A cysteine sits in a loop of ribosome-binding factor A from Buchnera aphidicola subsp. Baizongia pistaciae, beside helices bearing aromatic and basic side chains. That patch is the target of the nanobody followed here. All structures and outcomes below are computed predictions, with no binding measurements behind them.

Target sequence: MQKLNRSFKISNEIKKKISWIICYQLCDPRLFNILISVSSVNLSRDFSYAKIYVSILNNKNISFKEILTILQNSSKHIRYLLAKGIFLRIIPTLHFCHDSSYVNGTKITNLINNVLYNK

Starting nanobody: QVQLQESGGGLVQTGGSLRLSCKASGRTSSINIEAWSRQAPGKQREFVASIDLPYGYAYYSGSVKGRFTVSRDNAKETVYLQMNDLKPEDSAVYYCAAKDPSLPPLRGGEFHYWGRGTQVTVSS

Co-folded model of the target and the binder:
């Protein structure tokens, strides 16, 4: 019970910090003007590993696969920034994944709208 | 008022080197000078290099990677751009840019302040 509550709180904090880092702290020019949304974080039981699920809302001149590659190649830098903004004994390594549920239309759109616009 | 000023531009031969610097004046204690851009005549302003705060991680455009180095001297609150192996296509006015953490945060690629620019001319 306490372990599950702590894992949920940590995952939610990681989600918020990663969203902030991608949007406001990264100075990578390939990501300028790209609207990236972090939809969920799946944290391993020992907190050493995190899957970061993202969707891309506007990928004008760059493919979705290329954006994922940029994020994954930057994962050590993003992890460093996360460590500066969060106080944990273990900072997870990061793996960026596509939120494939977004591709399935209305259900994903409603979930994104509830998270992004109703909070 | 915050003003950014670049210095160190000039005329240099192909293969030469220059070191640009950028300083802020006015209210400077909270200003983060973070980026360099350039604009050649008749072309759009393009990104050159940036340095993330507070970590100091650097990014470079493909056209300058391996030849240019961005760095920061926190004691002097100065950001530098070391430009090596200069080519004629590097000729441009170079601008530095800064964020002000006391103002609303900006997305990546957006800045609160821009410098007035310094001319770099690379001759054949």

Residues are numbered sequentially along each chain, not by an antibody scheme. Each mutant is built from and compared with the template, the best design so far. Replacements are always in the nanobody.

## E34M+G56D+P101Q

E34 in CDR1 grazes that cysteine, target C27, while G56 in CDR2 and P101 in CDR3 make no lasting contact. The mutant ranks better and becomes the template.

None of the new side chains settles against the target. Elsewhere, nanobody Y59 shifts from target P29 to L26, R107 gains a hydrogen bond to the backbone of target I34, and G108 loses one to target C23. These shifts don't clearly explain the gain, and no single replacement can take credit.

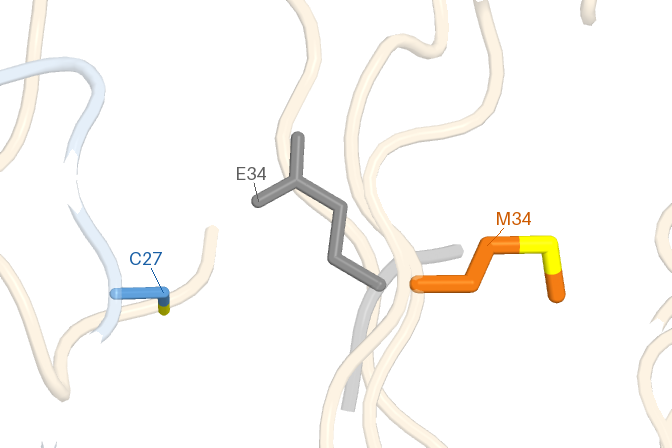
E34M near target C27, with the old side chain gray, the new one orange and the target's residues blue. Here and below, any dashes link polar atoms that lie close in one sampled model; the text counts only contacts that most of the models share.

## Y55L

Y55 in CDR2 lies against target H77, Y80 and L81. With leucine there, the nanobody is predicted to bind worse, so tyrosine stays. Leucine keeps target Y80 and L81 and reaches K84, but gives up H77, suggesting that a broad ring fits this helix better.

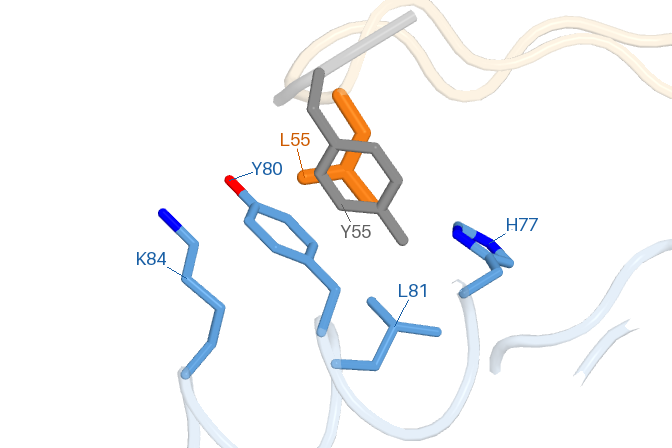
Y55L with target H77, Y80, L81 and K84.

## I33R+Y57E+G109I

I33 in CDR1 rests on target C27, Y57 in CDR2 meets target H77, and G109 in CDR3 skims target C27 and F32. This combination ranks far worse and is dropped. No reliable binding arrangement emerges. Putting charges at two packing positions may be responsible, though the three effects can't be separated.

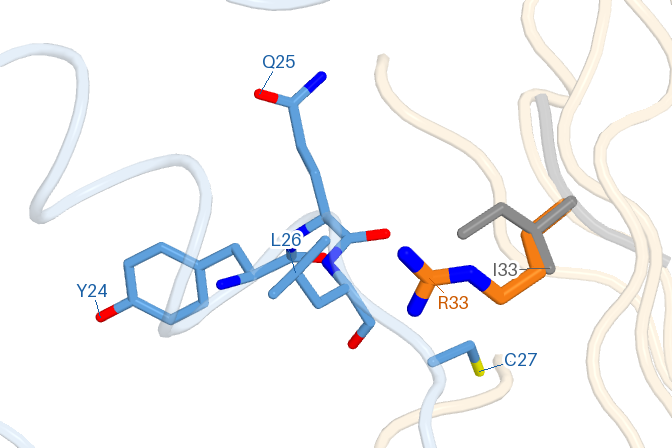
I33R overlaid on the template's pose, near target Y24, Q25, L26 and C27.

## I33Y+Y57N+L106K

I33 and Y57, the partners of target C27 and H77, now change alongside CDR3's L106, which brushes target C23 and Y24. Predicted binding is far worse, and the template stands. The nanobody's placement is uncertain. Crowding at 33 and a missing ring at 57 are both plausible causes.

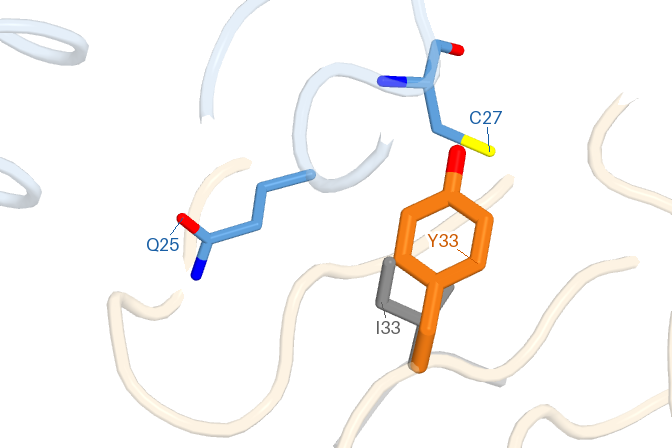
I33Y overlaid on the template's pose, near target Q25 and C27.

## Y57R

Here only Y57, which leans on target H77, changes. The mutant ranks far worse, and tyrosine is kept. This replacement alone leaves no convincing complex, perhaps because a flexible, positive side chain is a poor substitute for a ring beside an already basic helix.

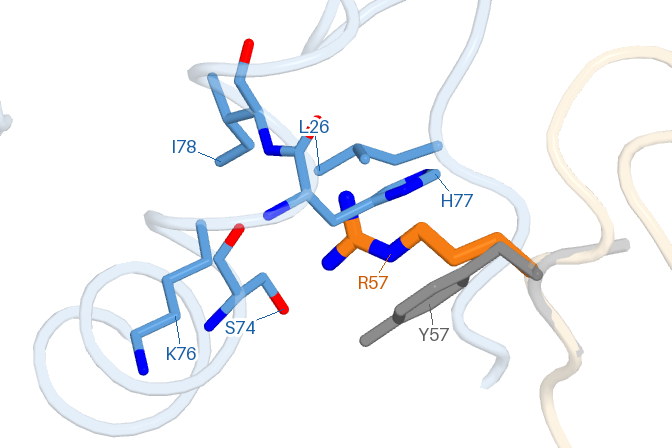
Y57R overlaid on the template's pose, near target S74, K76 and H77.

## P54D

P54 in CDR2 has no stable contact with the target. The aspartate mutant is predicted to bind far better and takes over as template.

D54 forms a salt bridge with target K84 and touches Y80. Nearby, nanobody S50 gains a hydrogen bond to the backbone of target C27, Y59 gains one to target S74, and Y55 reaches target K76. The charge pairing probably drives the gain, though removing a rigid proline may also help the loop settle.

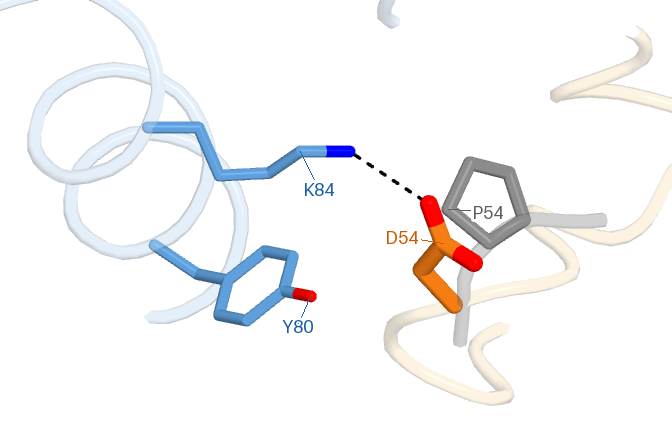
P54D with target Y80 and K84.

## F111Y

F111 in CDR3 sits against target C27. Adding a hydroxyl makes the design rank far worse, so phenylalanine remains. Y111 holds no steady contact, S50 loses its hold on target C27, and Y59 loses its hydrogen bond to target S74. The polar tip may fit poorly here and disturb its neighbors.

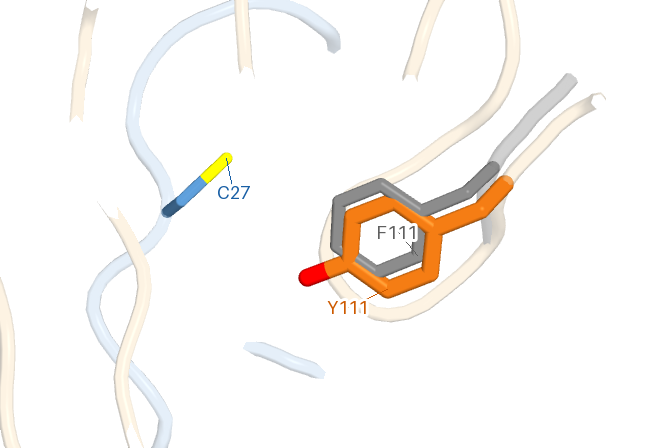
F111Y with target C27.

## N32D+Y55F+Q101P

N32 in CDR1 lightly touches target Q25, Y55 covers target K76, H77 and Y80, and Q101 has no regular partner. The result ranks far worse and is set aside.

The new residues keep the same contacts as the old, so the local picture explains little. Farther off, S50 again lets go of target C27, and Y59's hydrogen bond to target S74 disappears. Which replacement causes this is unclear.

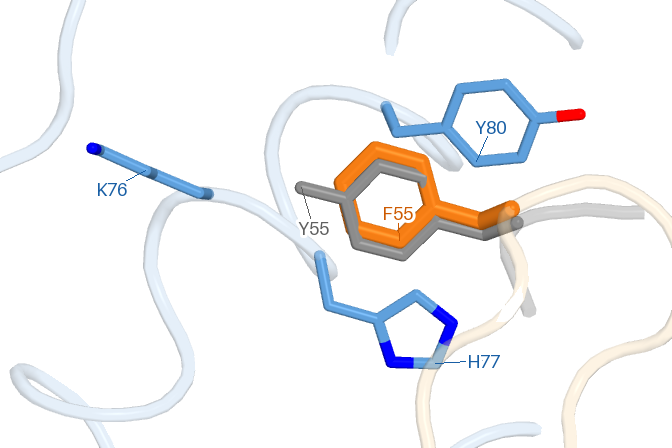
Y55F with target K76, H77 and Y80.

## D52E+Y55V+Y57N

All three CDR2 residues touch target H77, with D52 hydrogen bonding to it and Y55 also reaching target K76 and Y80. The mutant is predicted to bind far worse, leaving the template unchanged. It finds no dependable pose, plausibly because removing two rings and lengthening the acid dismantles the cradle around the histidine.

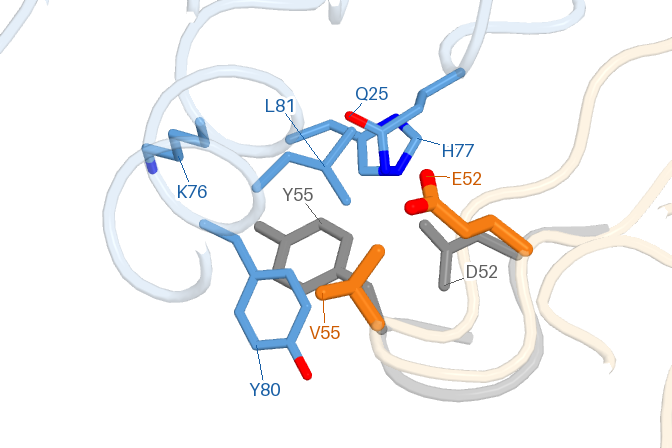
D52E and Y55V overlaid on the template's pose, near target Q25, K76, H77 and Y80.

## Y55K

Lysine replaces the ring that spans target K76, H77 and Y80. This ranks far worse, and Y55 stays. The complex can't be modelled with confidence. Lost ring packing and repulsion from target K76 and K84 are likely contributors.

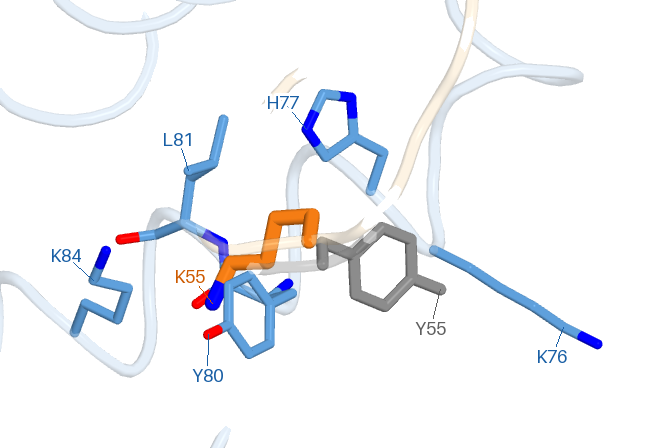
Y55K overlaid on the template's pose, near target K76, H77, Y80 and K84.

## G109F

G109 makes only glancing contact with target F32. Phenylalanine here ranks better and joins the template.

The new ring lies across target C27, D28, P29 and F32, apparently covering a largely nonpolar patch that glycine leaves open. There is some reshuffling: nanobody K99 now meets target C27, F111 no longer does, and Y55 leaves target K76.

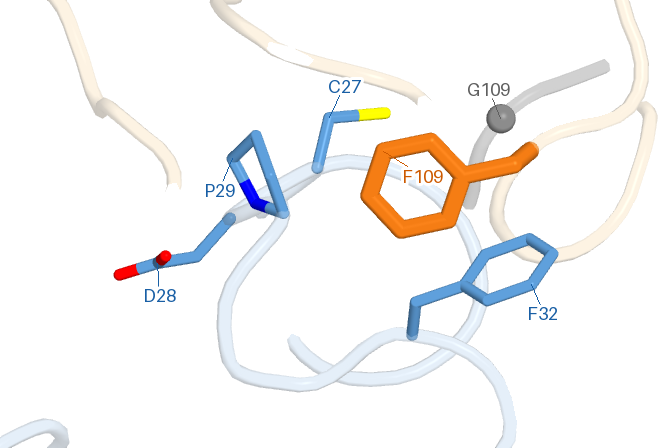
G109F with target C27, D28, P29 and F32.

## N32F+I33L+M34E

Of these CDR1 neighbors, only I33 steadily touches the target, at Q25 and C27. Predicted binding is far worse, so none of the replacements is kept. With no trustworthy pose, the cause is open. Altered branching at 33 could spoil the fit, or the flanking changes could reshape the loop.

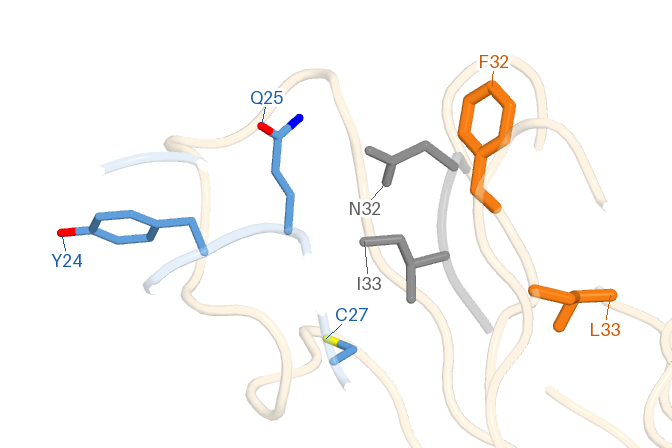
I33L and N32F overlaid on the template's pose, near target Y24, Q25 and C27.

## I33L+D54P+Y55F

I33 contacts target Q25 and C27, D54 pairs with target K84, and Y55 rests on target H77 and Y80. The mutant ranks far worse and is discarded. Its binding geometry is unresolved. Losing the salt bridge is a natural suspect, given the earlier P54D result, but the other replacements may contribute.

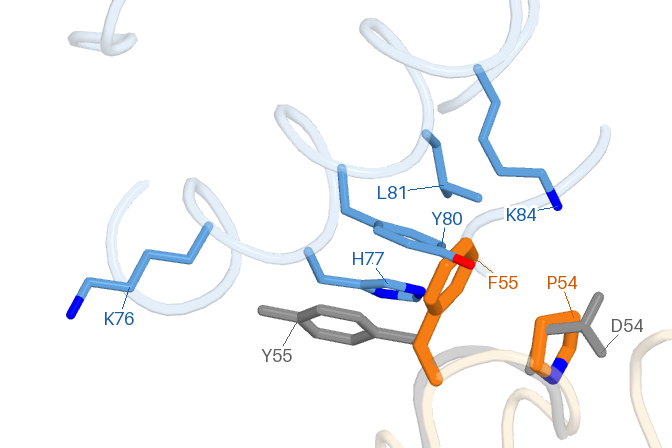
Y55F and D54P overlaid on the template's pose, near target H77, Y80 and K84.

## D52N+Y57H+R107L

D52 and Y57 hold target H77, while R107 in CDR3 lies along target C23 and Y24. This set ranks far worse, and the template holds.

The nanobody docks differently. N52 hydrogen bonds to the backbone of target Q25, H57 touches target H77 and Y80, and L107 only grazes target N33 and L35. Changing anchors in two loops at once may be what unseats it.

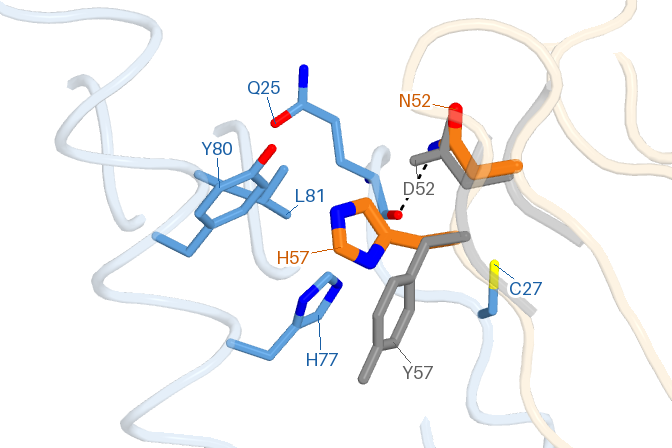
Y57H and D52N near target Q25, C27, H77 and Y80, with the template overlaid on the mutant's pose.

## S50R

S50 in CDR2 nestles against target C27 and hydrogen bonds to its backbone. With arginine, the nanobody is predicted to bind far worse, so serine is retained. No credible pose appears, probably because so long a side chain has no room here.

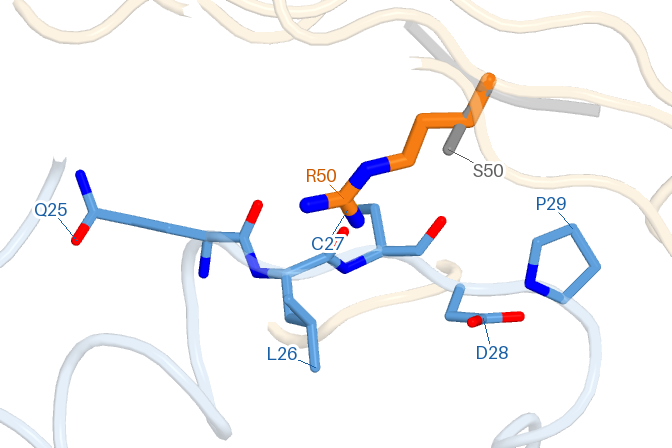
S50R overlaid on the template's pose, near target Q25 through P29.

## What the predictions favor

The best design carries E34M+P54D+G56D+P101Q+G109F. It ranks far better than the start, and its interface is confidently predicted.

Final nanobody: QVQLQESGGGLVQTGGSLRLSCKASGRTSSINIMAWSRQAPGKQREFVASIDLDYDYAYYSGSVKGRFTVSRDNAKETVYLQMNDLKPEDSAVYYCAAKDQSLPPLRGFEFHYWGRGTQVTVSS

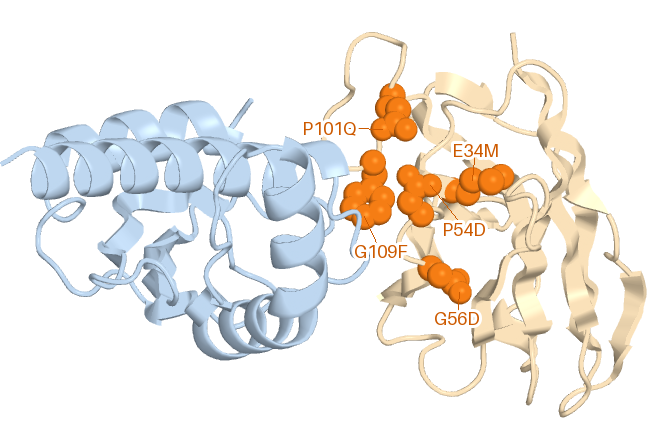
The final complex, with the target pale blue, the nanobody pale orange and side chains that differ from the start as orange spheres.

Along the target's basic helix, the predictions favor acids and aromatic rings. Nanobody D52, Y55, Y57 and Y59 surround target H77, and an aspartate at 54 pairs with target K84.

Around target C27, they favor a small hydrogen-bonding side chain at nanobody position 50 and nonpolar rings at 109 and 111, although F111 ends up without direct contact. Isoleucine at 33 looks worth keeping, but it is never changed alone. Nanobody P105, R107 and G108 complete the interface across target W20, C23 and Y24.

The changes to avoid, by these predictions, are positive charge or loss of the ring at 55 and 57, a bulky charged residue at 50, and a hydroxyl on the ring at 111.